Interviewer: A bulky tryptophan sits in a loop at the binding site of our target, a DUF2173 family protein from Pseudomonadota. The target sequence is: MSLKKILVLDGVMTVCRFRDDGVVMEAEGQLSPELMTRLAKFAQWYRRMVSGNTDLLSLFSQMRGWSPSQGWIVRGAETTVCSVGNTVCLVENADASLNQIMQALAEAAHE

The starting minibinder is: EEFFEEEFDDDSSPWGRFVFPSSGSSAREFRVNKNALAFAFDGFEVALFFENFEFDEEDEDSEESRRLLRALARRLSAAARLFL

In silico complex, binder last:
Amino acid sequence: MSLKKILVLDGVMTVCRFRDDGVVMEAEGQLSPELMTRLAKFAQWYRRMVSGNTDLLSLFSQMRGWSPSQGWIVRGAETTVCSVGNTVCLVENADASLNQIMQALAEAAHE
Amino acid sequence: EEFFEEEFDDDSSPWGRFVFPSSGSSAREFRVNKNALAFAFDGFEVALFFENFEFDEEDEDSEESRRLLRALARRLSAAARLFL
């Protein structure tokens, strides 16, 4: 299982699992090792930023239920990064179904 | 037409029928769904998904909340620019 299931989704260029310290554990797609490492380190760092800032929002907004992030999407001009848990993928905007991709990432996270 | 939009009709996903904020000239900087916070800032569109997120629009009208959300958007967009 099953990063290959994610890779076959339209628009997905690469997918990997990473440790909380940013080390790549598993990857699929045509990647340079350098791109794979950059993607994993970005995802690890971004996850930490999201978690830290949403904790502050929970405290300030008086809303209950601001829990740690399940996942996130960052869409740029040509490519998008999608992540759930410790699984991240790089996606080409032109062909992507982001809901489908996020569902697959979520399934991978629950293995 | 609605069936094409319903292609995201899978119950196993917290992202549901999520749509990014309009890329147009919307005055709202943030869009909130039951489990998501989304914004478009500095050329990036960002969505964050939460397990039990509920954002009250009345809290969004708070000036302090808006400042925090803008600071969040700025930080997350700056990070995205370094990678994307």

How do the two meet?

Designer: A binder strand pairs with the target strand around Ile73, a binder helix lies against target helices, and several binder side chains surround that tryptophan, Trp66. These structures are predictions, and every verdict on binding is inferred from them rather than measured. All swaps are in the binder, and each variant is compared with the baseline, the best design so far.

Interviewer: What happens with F44T+A47W+F83V?

Designer: Binder Phe44 rests on target Gly76, binder Ala47 pairs its backbone with target Ile73, and binder Phe83 contacts target Arg38, Leu39, Phe42 and Val81. The variant is a poorer predicted binder. The new tryptophan adds packing on Ile73, but the threonine only grazes the target and the valine keeps just Phe42. Losing two aromatic rings probably outweighs the gain.

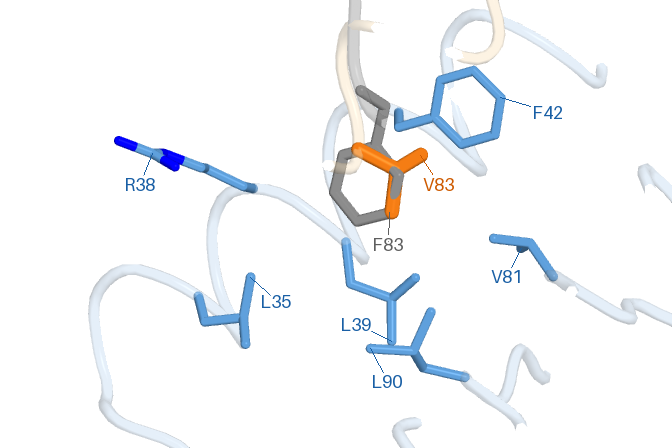
F83V near target Arg38, Leu39, Phe42 and Val81, with the old side chain gray, the new one orange and target residues blue. In every panel, a dashed line is a polar contact in that particular model; the description keeps to bonds found in a majority of the models.

Interviewer: And G43P+V46L+R75L?

Designer: Binder Gly43 skims target Arg75 and Gly76, binder Val46 sits on target Val74, and the binder's own Arg75 hydrogen-bonds to target Asn53. This is expected to be a much weaker binder, with no reliable docking. Leucine cannot make that side-chain bond, and proline may distort the approach to the pairing strand.

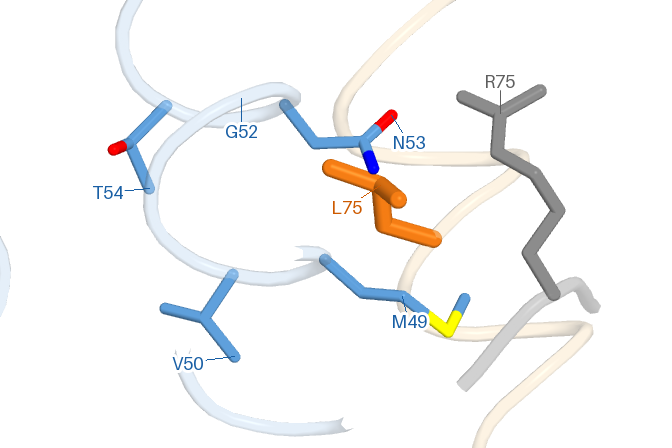
R75L, overlaid on the earlier pose, near target Met49, Val50 and Asn53.

Interviewer: How about A47P+F50L+L76K?

Designer: Besides the backbone pairing at binder Ala47, this involves binder Phe50, against target Thr54, Trp66 and Ser69, and binder Leu76, against target Tyr46, Met49 and Val50. The calculation strongly disfavors it and finds no convincing complex. Proline lacks the amide hydrogen used in strand pairing, and lysine brings charge to a greasy patch. Either could be responsible.

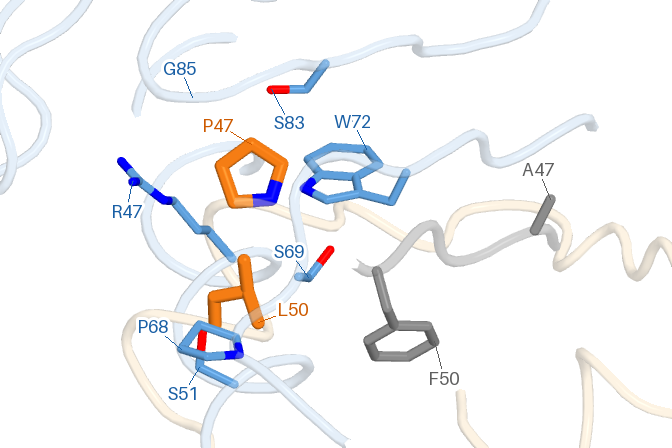
F50L and A47P, overlaid on the earlier pose, with target Pro68, Ser69 and Trp72.

Interviewer: What does V46I+D59E+S65T do?

Designer: Binder Val46 contacts target Val74. Binder Asp59 and Ser65 brush target Ser61, the aspartate also brushing Met63. The variant is predicted to bind more tightly and becomes the baseline. Isoleucine stays on Val74, the longer glutamate packs against Met63, and threonine remains peripheral. Binder Glu54 also gains a backbone hydrogen bond with target Arg64. A closer hold on that loop may be the benefit.

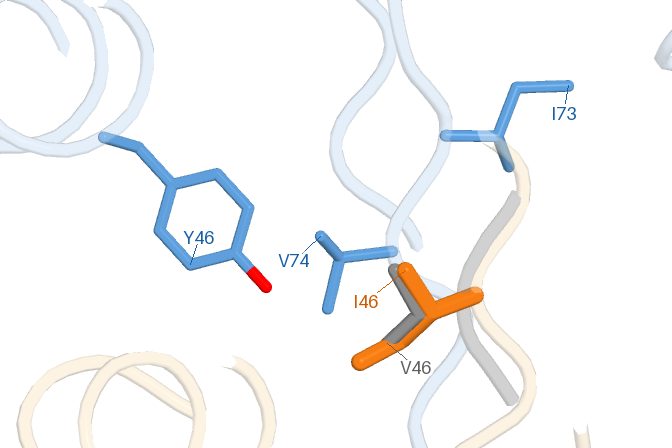
V46I beside target Tyr46, Ile73 and Val74.

Interviewer: What about G43S+F49R+T65W?

Designer: Binder Gly43 and Thr65 make only glancing contacts. Binder Phe49 pairs its backbone with target Gln70 and Gly71 and packs against Gly71, Ile73 and Met102. The combination is predicted to be very harmful, and no dependable pose emerges. A charge on that nonpolar surface is a plausible cause.

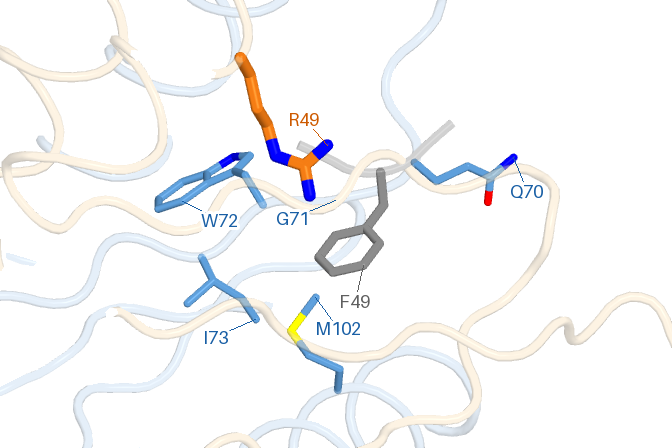
F49R, overlaid on the earlier pose, near target Gly71, Ile73 and Met102.

Interviewer: How does G16D+L48K+A79I fare?

Designer: Binder Gly16 has a backbone hydrogen bond to target Asn99, binder Leu48 touches target Val50, and binder Ala79 faces target Trp45, Tyr46 and Met49. It is a far poorer predicted binder, without a trustworthy pose. Lysine may suit Val50 badly, and isoleucine may crowd the target helix.

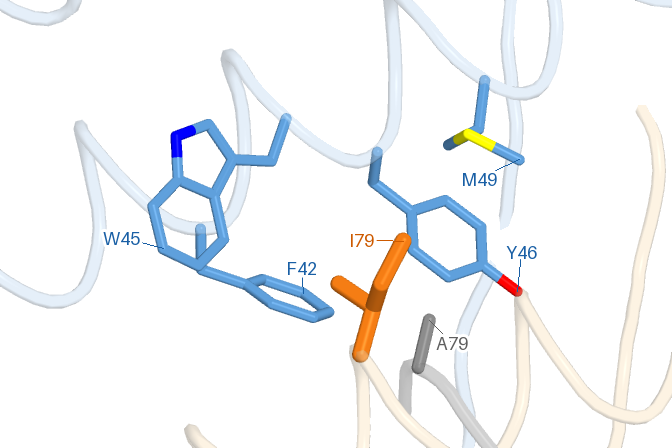
A79I facing target Phe42, Trp45, Tyr46 and Met49.

Interviewer: And E51D+N52L+F83Y?

Designer: Binder Glu51 lies against target Gln70, binder Asn52 grazes target Arg64 and Gly65, and binder Phe83 occupies its pocket by target Leu39. The calculation disfavors this variant. The shorter aspartate loses Gln70, the leucine finds no steady partner, and the backbone bond to Arg64 disappears. Tyrosine packs on target Phe42 and Trp45 but gives up Arg38, Leu39 and Val81, perhaps because its hydroxyl is unwelcome deep in the pocket.

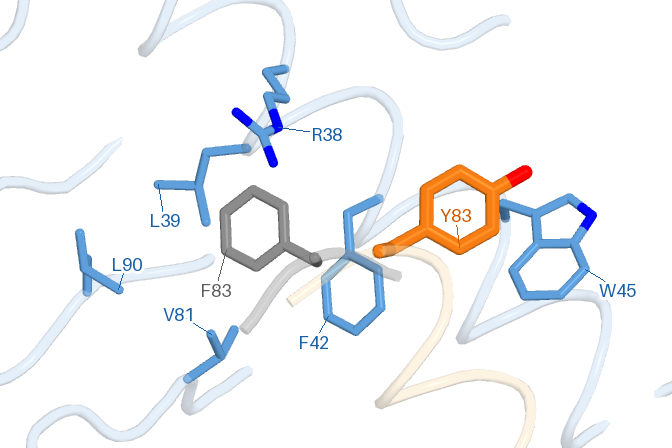
F83Y among target Leu39, Phe42, Trp45 and Val81.

Interviewer: What comes of I46V+F50L+R75Q?

Designer: Binder Ile46 sits on target Val74, binder Phe50 on target Thr54, Trp66 and Ser69, and binder Arg75 bonds to target Asn53. This is expected to be a weaker binder. Valine keeps Val74, but leucine trades Thr54 and Ser69 for target Met63, and glutamine packs on target Met49 without the Asn53 bond. Two other binder residues lose Trp66, suggesting a disturbed fit around that loop.

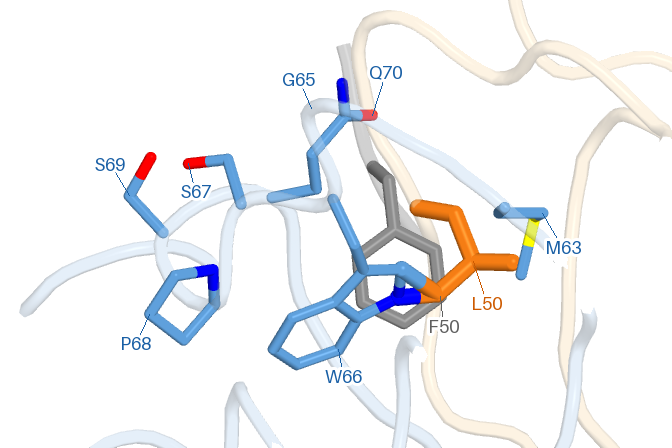
F50L near target Met63, Trp66 and Ser69.

Interviewer: And G43T+L48M+T65L+F83E?

Designer: Binder Gly43 and Thr65 are at the fringe, while binder Leu48 meets target Val50 and binder Phe83 fills its pocket. The variant is predicted to bind far more weakly, with no credible placement. Burying glutamate beside target Leu39 and Val81 would be costly, though any of the swaps could contribute.

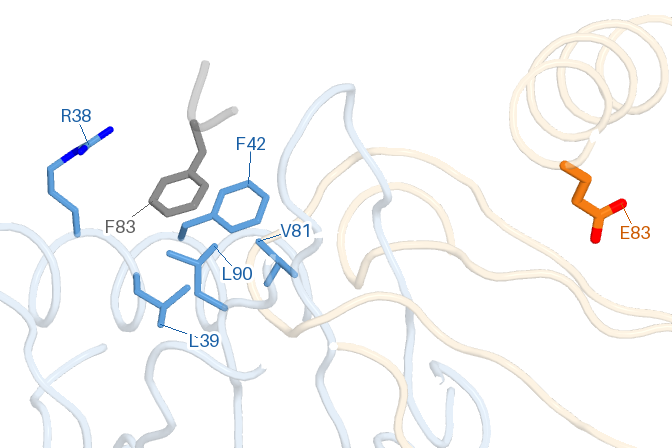
F83E, overlaid on the earlier pose, among target Arg38, Leu39, Phe42 and Val81.

Interviewer: What about S62R+A79G+L84F?

Designer: Binder Ser62 has no steady contact, binder Ala79 meets target Trp45, Tyr46 and Met49, and binder Leu84 packs only on target Val74. The result is a better predicted binder and the new baseline. Phenylalanine spreads over target Val74, Gly76, Thr79, Thr80 and Val81, while the arginine and glycine make only faint contact. Binder Phe83 gains target Leu35, Leu90 and a backbone bond to Arg38. The larger ring, perhaps with room made by glycine, seems to seat the binder's end more snugly.

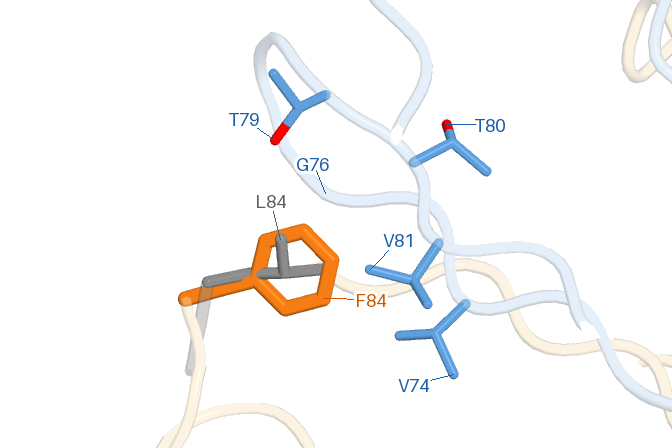
L84F against target Val74, Gly76, Thr79, Thr80 and Val81.

Interviewer: How does A27L+N52R+F53L+F55I do?

Designer: Binder Ala27 has no steady partner, and binder Asn52 skims target Gly65. Binder Phe53 and Phe55 both contact target Met63, with Phe53 also on Trp66. The calculation favors this variant, so it becomes the baseline. Binder Leu53 packs on Gly65 and Trp66, while the other new residues touch little or nothing. The contacts don't clearly explain the gain.

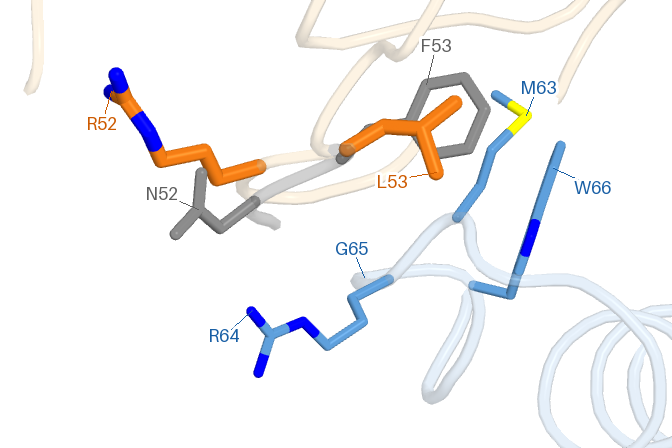
F53L and N52R beside target Met63, Arg64, Gly65 and Trp66.

Interviewer: And V32F+F50Y+F83V?

Designer: Binder Val32 grazes target Met63, binder Phe50 lies on target Thr54, Trp66 and Ser69, and binder Phe83 contacts target Arg38, Leu39, Phe42, Val81 and Leu90. The set is predicted to be harmful. The new phenylalanine reaches Trp66, and tyrosine bonds to that residue's backbone but leaves Thr54 and Ser69. Valine again keeps only Phe42, and the underfilled pocket probably offsets any gains.

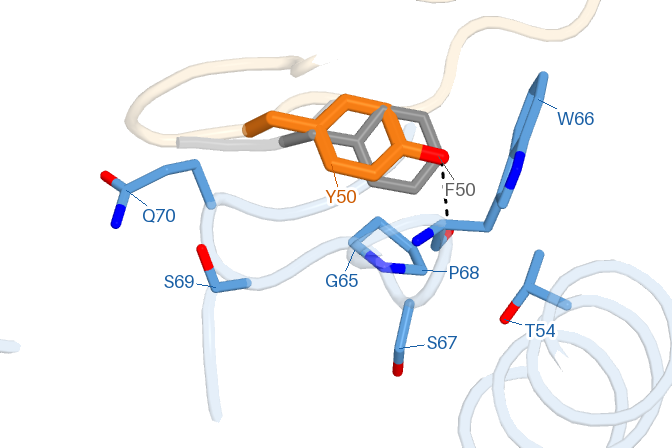
F50Y near target Thr54, Trp66, Ser67 and Pro68.

Interviewer: What happens with G16Q+A47W+F84L?

Designer: Binder Gly16 brushes target Asn99, binder Ala47 pairs with target Ile73, and binder Phe84 covers the patch around target Val74 and Val81. It is predicted to bind more weakly. Glutamine has no steady contact, and tryptophan adds packing on target Ile73 and Arg75. Leucine only skims its patch, which supports a role for the ring at binder position 84.

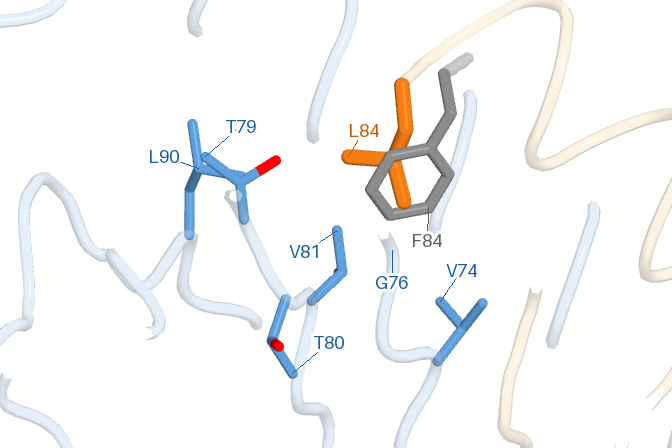
F84L near target Val74, Gly76, Thr79 and Val81.

Interviewer: How about W15V+I46Y+L48W?

Designer: Binder Trp15 contacts target Val84, Met102, Gln103 and Ala106, while binder Ile46 and Leu48 meet target Val74 and Val50. This is expected to be a much weaker binder, and its placement is uncertain. It probably strips away a broad contact while forcing bulky rings into a snug strand interface.

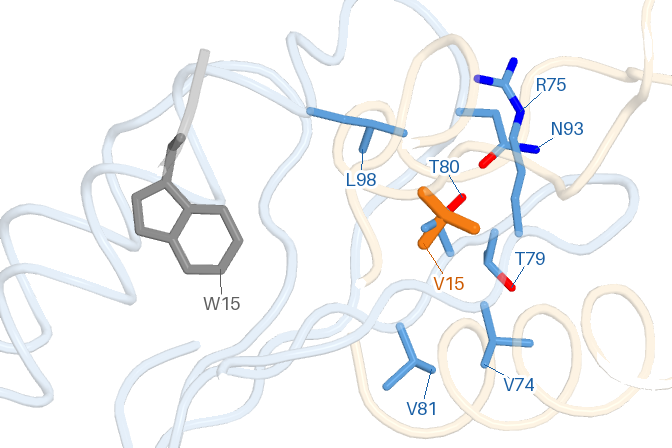
W15V, overlaid on the earlier pose, with target Val74, Val81 and Leu98.

Interviewer: And F50L+E59Q+F83Q?

Designer: Binder Phe50 and Phe83 hold the sites just described. Binder Glu59 packs along target Ser61 to Met63 and bonds to the backbone of Gln62. The variant is a poorer predicted binder. Leucine loses target Thr54, binder Gln59 only brushes Gln62, and binder Gln83 keeps just target Phe42 and the backbone bond to Arg38. Thinner packing at all three sites is the likely cause.

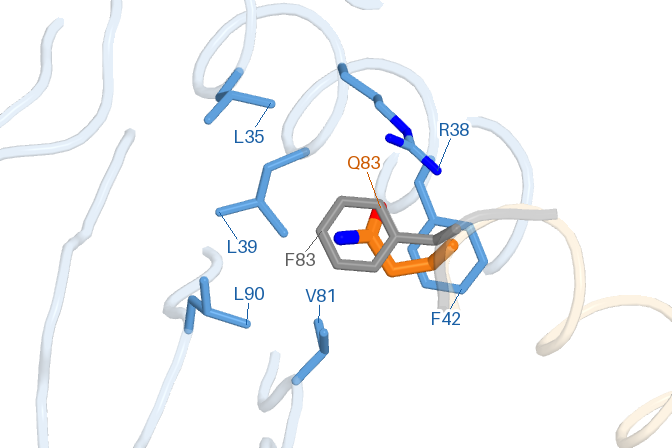
F83Q among target Arg38, Leu39, Phe42 and Leu90.

Interviewer: What does F50L+E54K+R75M do?

Designer: Binder Phe50 spans target Thr54, Trp66 and Ser69, binder Glu54 has a salt bridge and backbone bond with target Arg64, and binder Arg75 bonds to target Asn53. The calculation strongly disfavors it. Leucine retains only Trp66, methionine loses the Asn53 bond, and lysine loses Arg64. Charge repulsion there plausibly loosens the loop contacts.

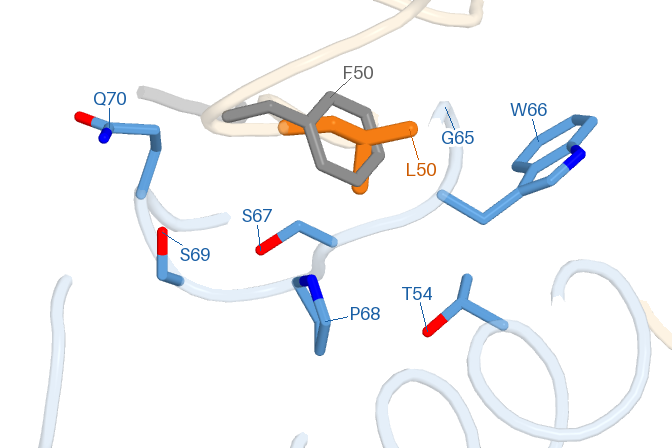
F50L beside target Thr54, Trp66 and Ser69.

Interviewer: And F50S+R75Y+F84N?

Designer: Binder Phe50 rests by target Trp66, binder Arg75 bonds to target Asn53, and binder Phe84 covers target Val74 and its neighbors. These swaps are predicted to be very harmful. Serine bonds to the backbone of target Ser67, tyrosine packs on target Met49 and Asn53 without a hydrogen bond, and asparagine merely grazes target Arg38. Small polar groups apparently cannot replace the two rings.

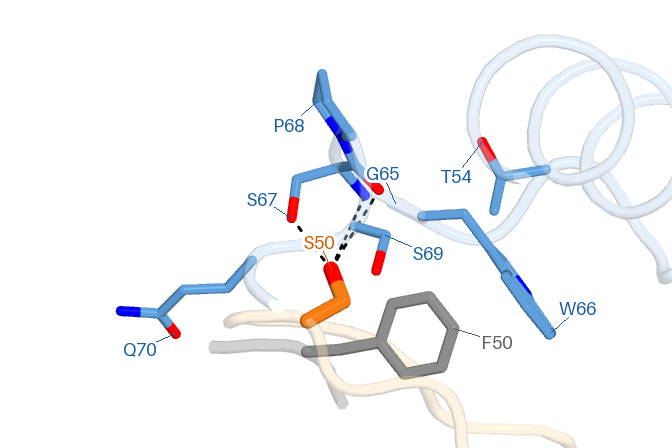
F50S near target Thr54, Trp66, Ser67 and Ser69.

Interviewer: Which design comes out best?

Designer: The one carrying V46I+D59E+S65T, S62R+A79G+L84F and A27L+N52R+F53L+F55I. It is a far better predicted binder than the start, with a confidently modelled interface. Its sequence is: EEFFEEEFDDDSSPWGRFVFPSSGSSLREFRVNKNALAFAFDGFEIALFFERLEIDEEEEDREETRRLLRALARRLSAGARLFF

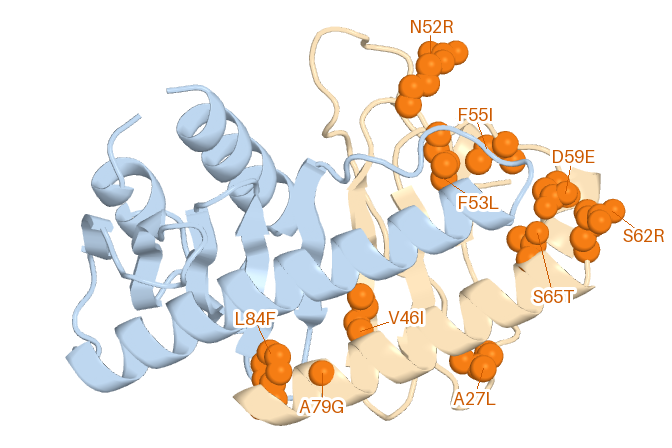
The final complex, with the target pale blue, the binder pale orange and side chains that differ from the start as orange spheres.

Interviewer: So what does this target want?

Designer: No swap appears alone, so individual roles are inferred. The predictions favor an unbroken binder strand pairing with target Gln70 to Arg75, with Ile46 and Leu48 as moderate hydrophobic side chains and Phe49 as a ring. They favor phenylalanine at binder position 50 against target Trp66, at 83 in the Leu39 and Phe42 pocket, and at 84 over Val74 and Val81. Binder Trp15 covers target Met102, and binder Leu76 meets target Tyr46 and Val50.

Among polar contacts, they favor binder Glu54 facing target Arg64, binder Glu59 along the same loop, and binder Arg75 reaching target Asn53. They disfavor variants that put proline in the strand, replace binder Gly43, bring charge to nonpolar patches, or exchange those phenylalanines for smaller or more polar side chains.